How do you grip a surface where arginines, long, flexible and positively charged, sit beside a greasy phenylalanine ring? A binder has to accommodate the charges while covering the hydrocarbon around them. That was the problem posed by a strand-and-loop patch, flanked by polar helices, on a MarR family winged helix-turn-helix transcriptional regulator from Eubacteriales.

The target sequence: MQLNDYIGFIFNNASRKLNQFAMSFFKPYDLTPEQAGVIRRLGEQEGISQKELSIRMVKDQTNITRLLDQLAKKKLVRRGPNKEDRRSFLAYLTESGKEMNEKIILIESEIMESVFKGLSEERITLWKEVLEEIAENINAHNNVSANNEMEE

The starting design, a 74-residue minibinder: MTTEELVERLEQLVDEILEIQPEPNQPDIRAVDAWGMAHDAYQGGNISEEEYNRQLEEIIEALEEVLAEAKAAQ

Here is the predicted structure of the unmutated complex.
């Protein structure tokens, strides 16, 4: 059964509006939402590779390299050796990056308060679960499609 | 050189560079990123072993230059 184009439009429009809204909150800190996302992921677990970051942020590795380079120029991120795999470096927050991470937590809370105003916790939780299921379905489809193309 | 010999050389170069420069610079980052991407492409069947080895030889050359510059700056 084909998905309704209206549903796809709603999805894309909401995502675009959220990103634009978030941009206005991060601009005073000289950050983009993508840069803030990298800092947040490193705040959850430091010492992860560019490949691990690309998976967690659902972005290709070239995009992640660009973001890390930008953050390194801002002295918010640094790289160090990967003893387990010399084919990559590990990314860490600097001391300034850790301070910025704490500010980003507060900024994200403010954004979410505005975005979810008037919605119950139950509805927010349900939306999160539905979005995760959609992502899982897409991932499962892509894995099957990639395998079929290789076999052909 | 065999793929194993190229990989061993790359590991040695990275180790030597990091002994001098524990925080990698842009040339180090670019070379190691290129290696990681080439490895992923090879493991995924997107490039042949011959093409992988060719890319490893280019990365070795780049890292040898980095190492020489790092030693000169000591």
């Amino acid at each position: 059964m084909q998905l309704n184009d209206y549903i796809g439009f709603i999805f894309n429009n909401a995502s675009r509006k959220l990103n634009q809204f978030a941009m206005s909150f991060f601009k005073p800190y000289d950050l983009t939402p993508e840069q803030a996302g990298v800092i947040r992921r490193l705040g959850e677990q430091e010492g992860i590779s560019q490949k691990e970051l690309s998976i967690r942020m659902v972005k290709d590795q070239t995009n992640i390299t660009r973001l890390l380079d930008q953050l390194a120029k801002k002295k918010l991120v640094r790289r160090g050796p990967n003893k387990e795999d010399r084919r990559s470096f590990l990314a860490y927050l600097t001391e300034s990056g850790k301070e910025m991470n704490e500010k980003i937590i507060l900024i994200e809370s403010e954004i979410m308060e505005s975005v979810f105003k008037g919605l119950s916790e139950e509805r927010i939780t349900l939306w999160k679960e539905v979005l995760e299921e959609i992502a899982e379905n897409i991932n499962a489809h892509n894995n099957v499609s990639a395998n079929n193309e290789m076999e052909e | 050189m065999t793929t194993e010999e190229l990989v061993e050389r790359l590991e040695q170069l990275v180790d030597e560079i990091l002994e001098i420069q524990p925080e990698p610079n842009q040339p180090d980052i670019r070379a190691v990123d290129a290696w990681g991407m080439a490895h992923d492409a090879y493991q995924g069947g997107n490039i042949s072993e011959e093409e992988y080895n060719r890319q490893l030889e280019e990365i070795i050359e780049a890292l040898e230059e980095v190492l020489a510059e790092a030693k000169a700056a000591q």

The binder's first two helices and their connecting loop faced the site. In each round, a script made substitutions in the best design so far. Every structure and outcome here came from computational prediction, with nothing measured in an experiment.

Round 1 tried H39Y/E65A. The binder's His39 rested against the target's Arg87, while Glu65, in the third helix, had no consistent partner on the target. The pair ranked lower and was dropped. The variant could not be placed reliably on the target, leaving no contacts to explain the result.

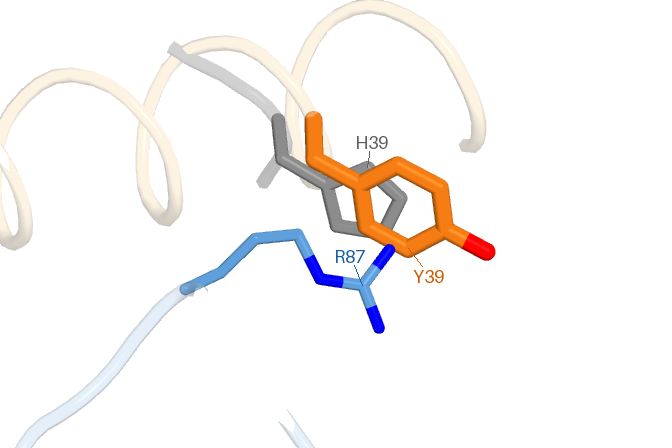
H39Y beside the target's Arg87, with the old side chain in gray, the new one in orange and target residues in blue. Throughout, dashed lines are the polar contacts of just the one model drawn; the text follows the consensus of the predictions, so the two can differ.

Round 2 brought E11Y/P24Y/D28I. Glu11, in the binder's first helix, formed a salt bridge with the target's Arg86; Pro24, in the loop, lay against Arg79 and Phe89; and Asp28, in the second helix, also met Phe89. These substitutions were expected to reduce affinity, so the starting design stayed. No dependable binding arrangement emerged. Losing a charge pair or loosening the loop could each have contributed.

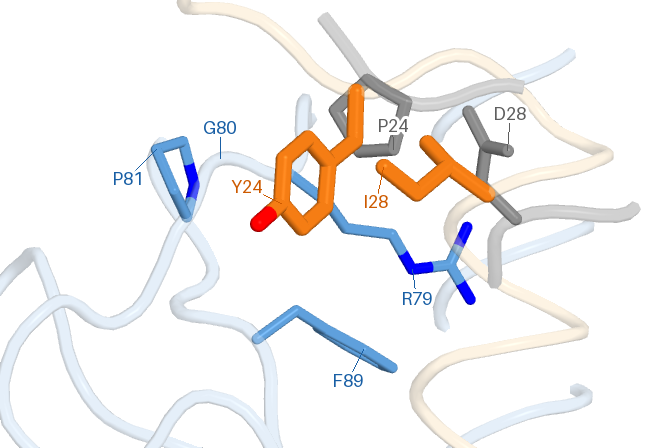
P24Y and D28I with the target's Arg79, Gly80, Pro81 and Phe89.

In round 3, D28N/R30D/H39Y changed the second helix, where Asp28 touched the target's Phe89, His39 touched Arg87, and Arg30 made no lasting contact. The combination was predicted to be advantageous and was carried forward. Asn28 and Tyr39 kept the same partners. A neutral amide may suit Phe89 better than a carboxylate, and tyrosine offers arginine a broad face, but no single substitution could be credited, particularly as H39Y had also appeared in round 1.

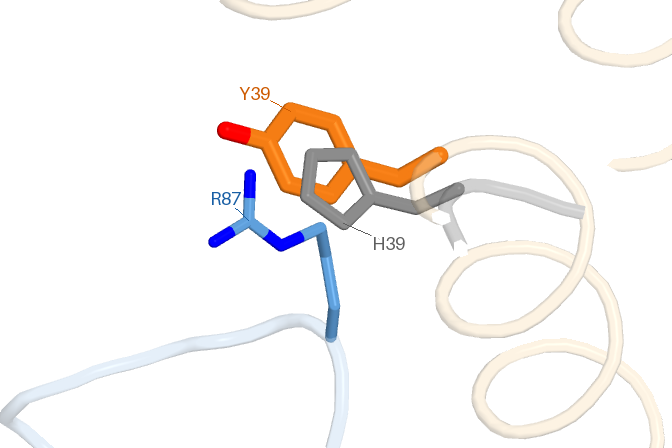
H39Y next to the target's Arg87.

Round 4 tested E11L/Q26H. At this stage, the binder's Glu11 leaned on the target's Arg86, and Gln26, early in the second helix, hydrogen-bonded to the target's Asp69. The variant ranked far lower, and its position on the target was uncertain. Leucine cannot complement arginine's charge, and histidine may not reproduce the reach of glutamine's amide.

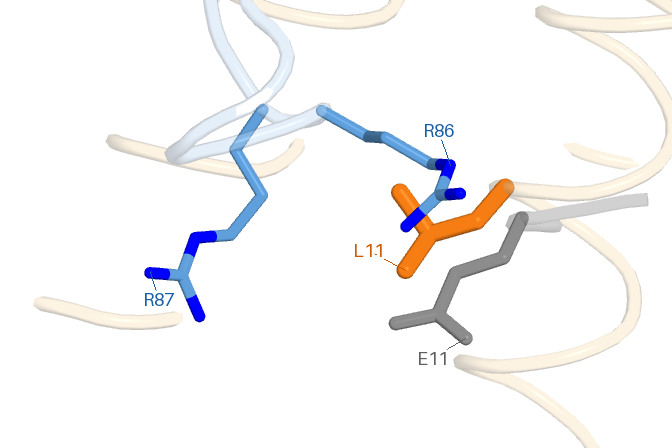
E11L laid onto the earlier design's pose, near the target's Arg86 and Arg87.

Next came E11A/Y39L in round 5, replacing the binder's Glu11 beside the target's Arg86 and Tyr39 beside Arg87. The prediction was a sharp reduction in affinity. With no convincing complex to inspect, one can only infer that the neighboring arginines were better served by an acid and a flat ring than by aliphatic groups.

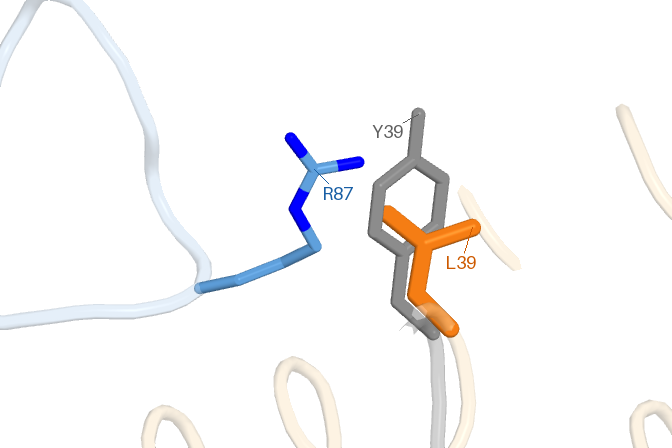
Y39L superimposed on the earlier pose, with the target's Arg87.

Round 6 combined E23D/V32L. The binder's loop residue Glu23 only grazed the target's Arg78 and Arg79, whereas Val32, in the second helix, nestled against Arg87, Ser88 and Phe89. The pair was predicted to be severely damaging, and no clear docking survived. Leucine's extra length may have crowded a close fit, although the shorter acid could also have mattered.

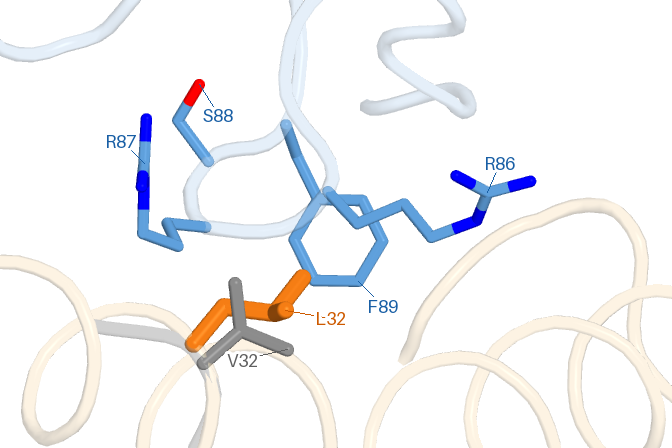
V32L overlaid on the earlier pose, among the target's Arg86, Arg87, Ser88 and Phe89.

E11D/I29T/V32K followed in round 7. The binder's Glu11 contacted the target's Arg86, Ile29 covered Arg79 and Phe89, and Val32 met the stretch from Arg87 to Phe89. This design ranked far lower and had no trustworthy placement. Lysine would bring positive charge into an arginine-rich loop, a plausible penalty on top of shortening the other two side chains.

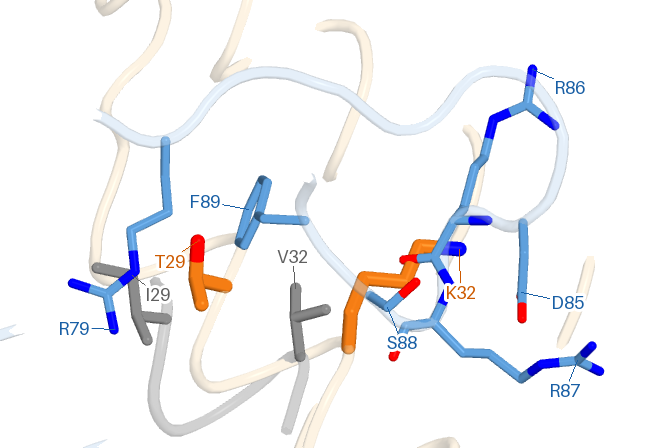
V32K and I29T on the earlier pose, with the target's Arg79 and Asp85 through Phe89.

Round 8 made D15G/P24R/V32S. Asp15, in the binder's first helix, was salt-bridged to the target's Arg86, while Pro24 and Val32 both bordered Phe89. Affinity was expected to fall steeply. The complex was left unresolved, and each change had a possible cost: glycine removes the acid and destabilizes helices, arginine adds charge near the target's Arg79, and serine gives up hydrophobic surface.

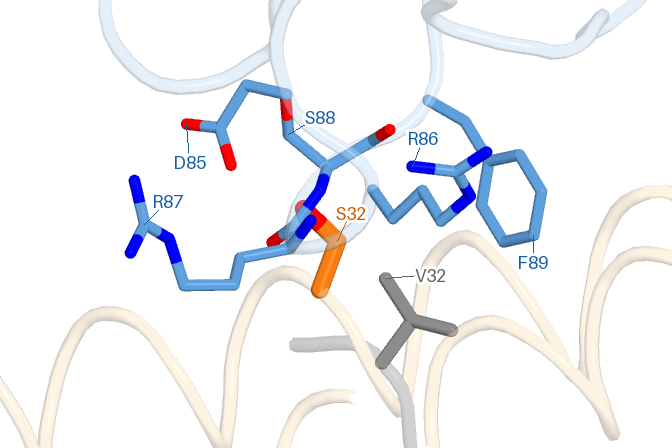
V32S placed on the earlier pose, alongside the target's Asp85 through Phe89.

Round 9 introduced N25T/M37F. Neither the binder's Asn25, in the loop, nor Met37, in the second helix, touched the target consistently. The variant ranked higher and became the best design so far. Thr25 still had no regular partner, but Phe37 now lay against Gln61 on a target helix. A rigid ring covering the glutamine probably extended the interface, though threonine may also have helped shape the loop.

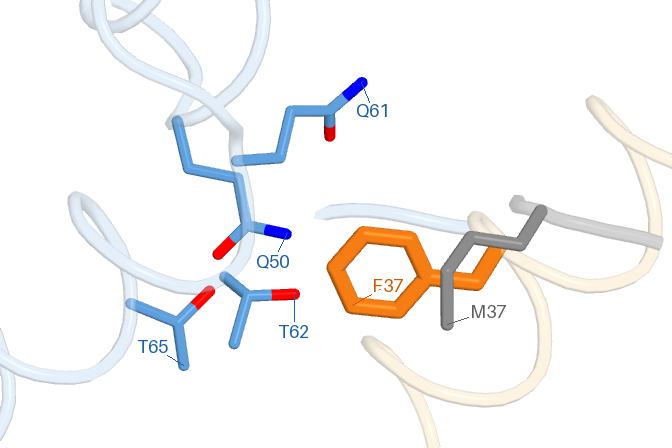
M37F with the target's Gln50, Gln61, Thr62 and Thr65.

In round 10, N28K/V32I/F37Y altered the binder's Asn28 by the target's Phe89, Val32 by Arg87 through Phe89, and Phe37 by Gln61. Together they were predicted to be highly damaging, and no reliable complex formed in the model. Isoleucine and tyrosine each add just one heavy atom, so the fit may have been tight, or lysine may have been unwelcome near so many arginines.

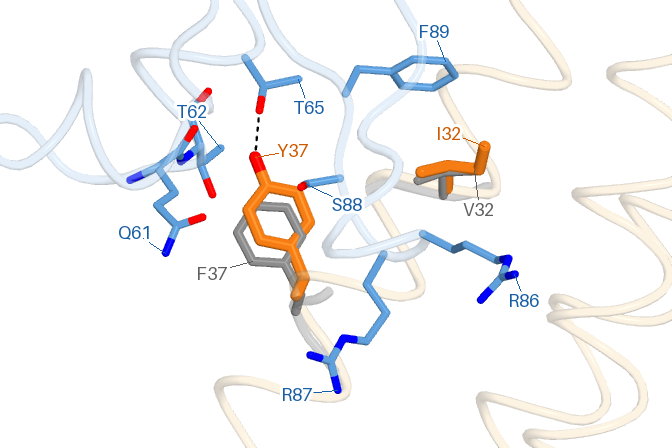
V32I and F37Y with the target's Gln61, Thr62, Thr65 and Arg86 through Phe89.

Round 11 tried E23V/D40E. The binder's Glu23 brushed the target's Arg78 and Arg79, and Asp40, in the second helix, formed a salt bridge with Lys51. The result ranked lower. Glu40 kept the bridge and added packing against Lys51, and Phe37 reached the target's Thr62, but Val23 made no sustained contact. Perhaps losing an acid near the arginines outweighed those gains.

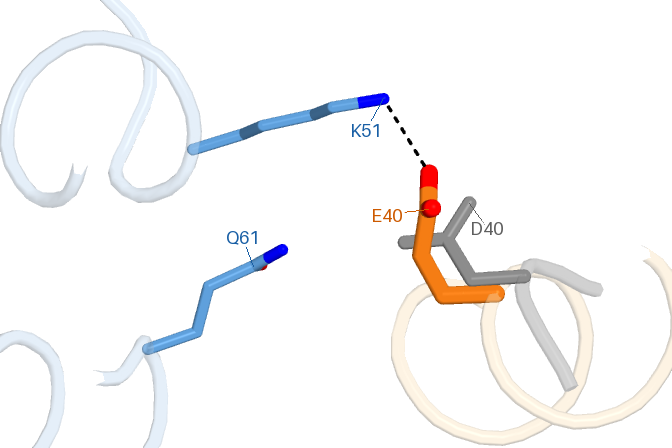
D40E near the target's Lys51 and Gln61.

Round 12 applied P24Y/N28K/Y39Q. The binder's Pro24 sat against the target's Arg79 and Phe89, Asn28 against Phe89, and Tyr39 against Arg87. A large reduction in affinity was expected, with no well-defined binding mode. Every replacement of Pro24 so far had fared poorly, suggesting that its compact ring mattered, though other substitutions always came along.

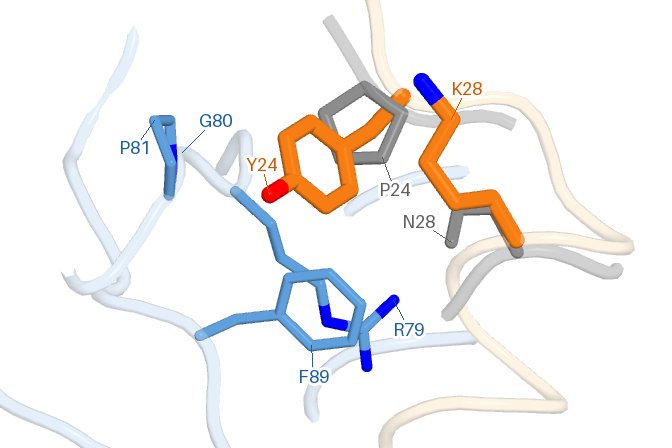
P24Y and N28K beside the target's Arg79, Gly80, Pro81 and Phe89.

With Q26E/D40F, round 13 changed the binder's Gln26, hydrogen-bonded to the target's Asp69, and Asp40, paired with Lys51. The design ranked far lower. Neither new residue held a contact, although the binder's Leu18 gained packing against the target's Phe89, and Glu23 against Arg78. Glutamate likely faced repulsion from Asp69 where glutamine could donate a hydrogen bond, and phenylalanine could not replace a salt bridge.

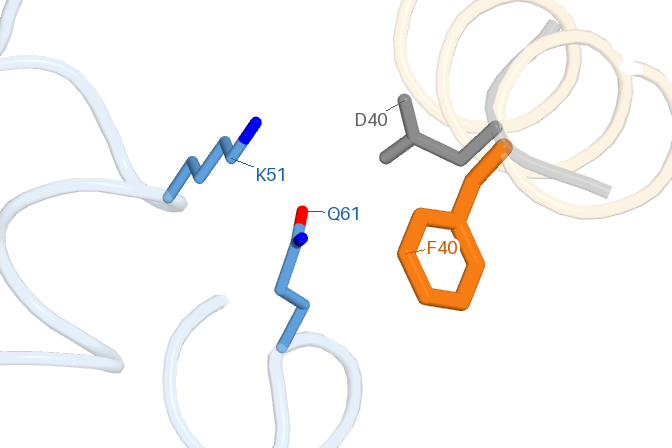
D40F with the target's Lys51 and Gln61.

Round 14 exchanged two aromatics in the second helix through W35Q/F37Y. Trp35 spanned the target's Arg86 and Arg87, and Phe37 covered Gln61. This was predicted to be very damaging, and the binder's location became uncertain. Glutamine lacks the wide ring surface that arginines favor, but the tyrosine could have shared the blame.

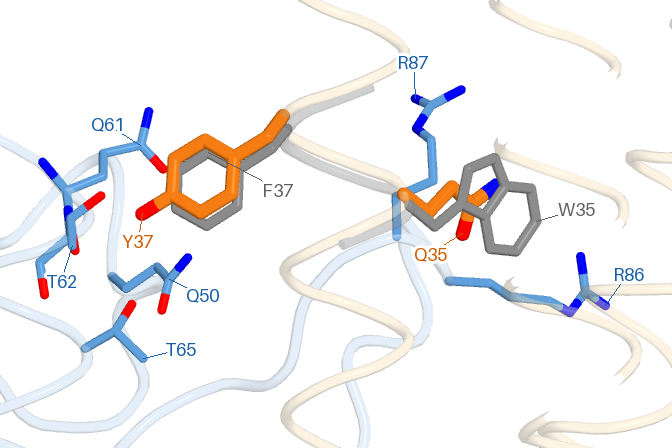
W35Q and F37Y mapped onto the earlier pose, with target residues including Gln61, Arg86 and Arg87.

Round 15 paired D15E/F37Y. The binder's Asp15 both pressed against and salt-bridged the target's Arg86, while Phe37 touched Gln61. The variant ranked far lower. Glu15 retained the bridge without the packing, and the binder's Glu11 lost its own bridge to Arg86. Tyr37 stayed on Gln61 and added a hydrogen bond to the target's Thr65. The longer acid may have upset the arrangement around Arg86, or the hydroxyl may have cost more to strip of water than its bond repaid.

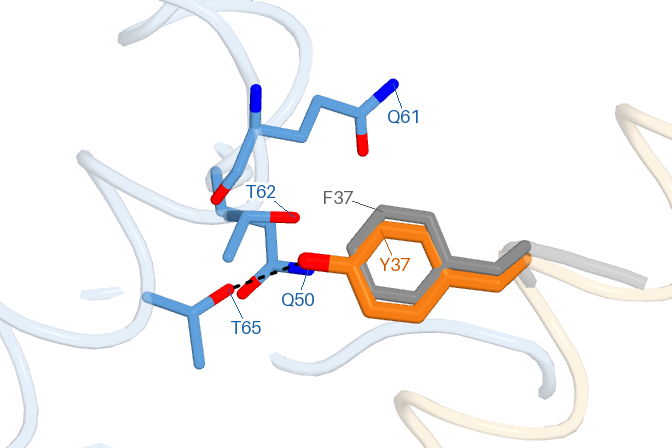
F37Y among the target's Gln50, Gln61, Thr62 and Thr65.

In round 16, Q26F/I29T replaced the binder's hydrogen-bond partner for the target's Asp69 and the isoleucine lying across Arg79 and Phe89. The substitutions were expected to reduce affinity. Phe26 rested on Asp69 without the hydrogen bond, and Thr29 kept the isoleucine's neighbors. The binder's Leu18, Pro24 and Asp33 picked up contacts with Phe89, Gly80 and Gln50, respectively, but its Val14 and Asp15 lost their packing against Arg86, suggesting an unfavorable shift across the site.

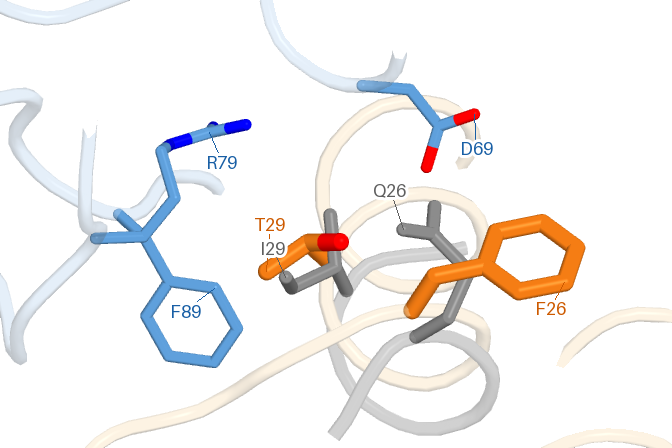
I29T and Q26F with the target's Asp69, Arg79 and Phe89.

Round 17 tested D33T/E65A. Asp33, in the binder's second helix, skimmed the target's Gln50 and Thr65, while the binder's Glu65 had no stable contact. The pair was expected to enhance affinity and was kept. Thr33 touched the same residues just as lightly, and Ala65 remained unengaged, so contacts did not explain the gain. Removing a charge at the interface's edge may have helped.

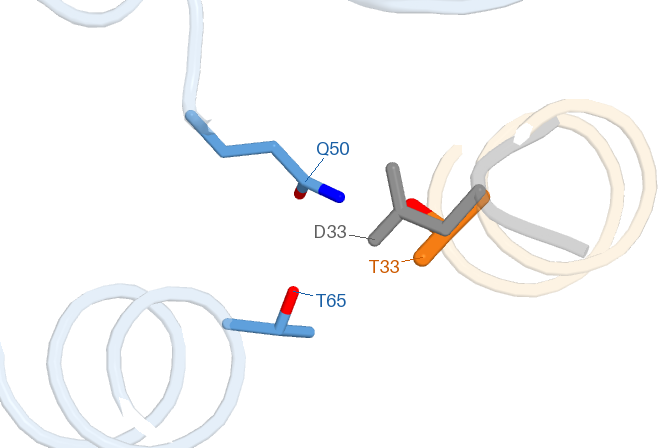
D33T beside the target's Gln50 and Thr65.

Round 18 brought P24R/N28Q/F37W. The binder's Pro24 adjoined the target's Arg79 and Phe89, Asn28 met Phe89, and Phe37 met Gln61. The variant ranked far lower and could not be docked with confidence. All three side chains grew, so crowding was plausible, as was repulsion between the new arginine and the target's Arg79.

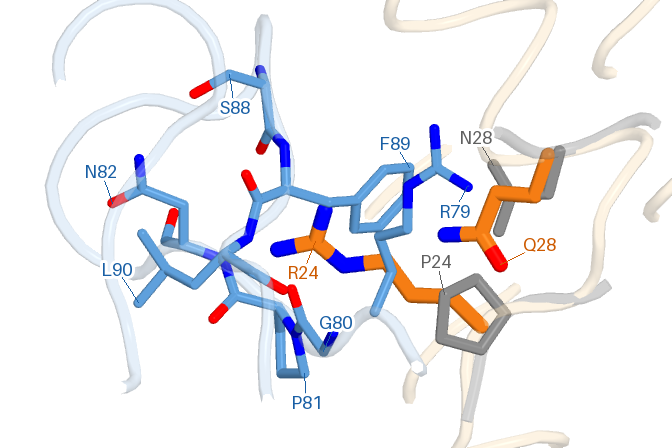
P24R and N28Q set onto the earlier pose, with target residues including Arg79, Pro81 and Phe89.

The best design overall came from round 17 and carried N25T/D28N/R30D/D33T/M37F/H39Y/E65A. It ranked far higher than the start, with a confidently predicted interface. It included both substitutions rejected in round 1, a reminder that their effects can depend on the surrounding sequence.

Its sequence: MTTEELVERLEQLVDEILEIQPEPTQPNIDAVTAWGFAYDAYQGGNISEEEYNRQLEEIIEALEAVLAEAKAAQ

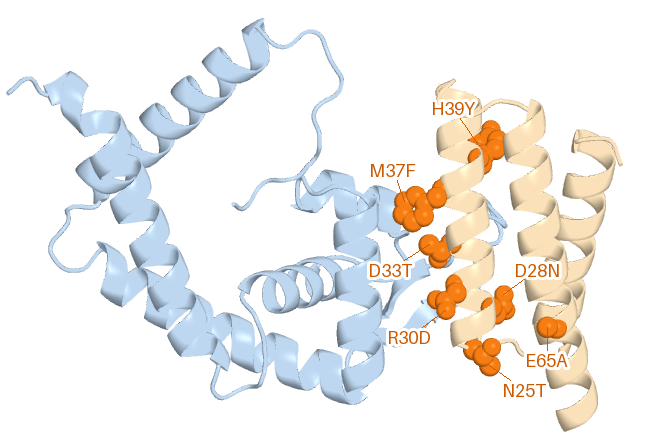
The whole final complex, with the target in pale blue, the binder in pale orange and side chains that differ from the start as orange spheres.

The predictions favored a binder that met the target's Arg86 and Arg87 with acids and rings. Glu11 and Asp15 formed salt bridges with Arg86, Val14 packed alongside, Trp35 covered both arginines, and Tyr39 lay on Arg87. Around the target's Phe89, they favored the uncharged set of Pro24, Asn28, Ile29 and Val32, with Leu18 against nearby Pro81. Facing the target's helices, they favored an amide at binder position 26 to bond with Asp69, phenylalanine at 37 against Gln61, and aspartate at 40, which paired with Lys51 earlier and hydrogen-bonded to Gln61 in the final model.

Because substitutions always came in groups, the warnings are tentative. The predictions disfavored designs with positive charge at binder positions 24, 28 or 32, any tested replacement for Val32, a larger ring at 37, or removed or resized acids at 11 and 15. Preserving the close fit around the target's Arg86 and Phe89 appeared to matter more than collecting extra contacts.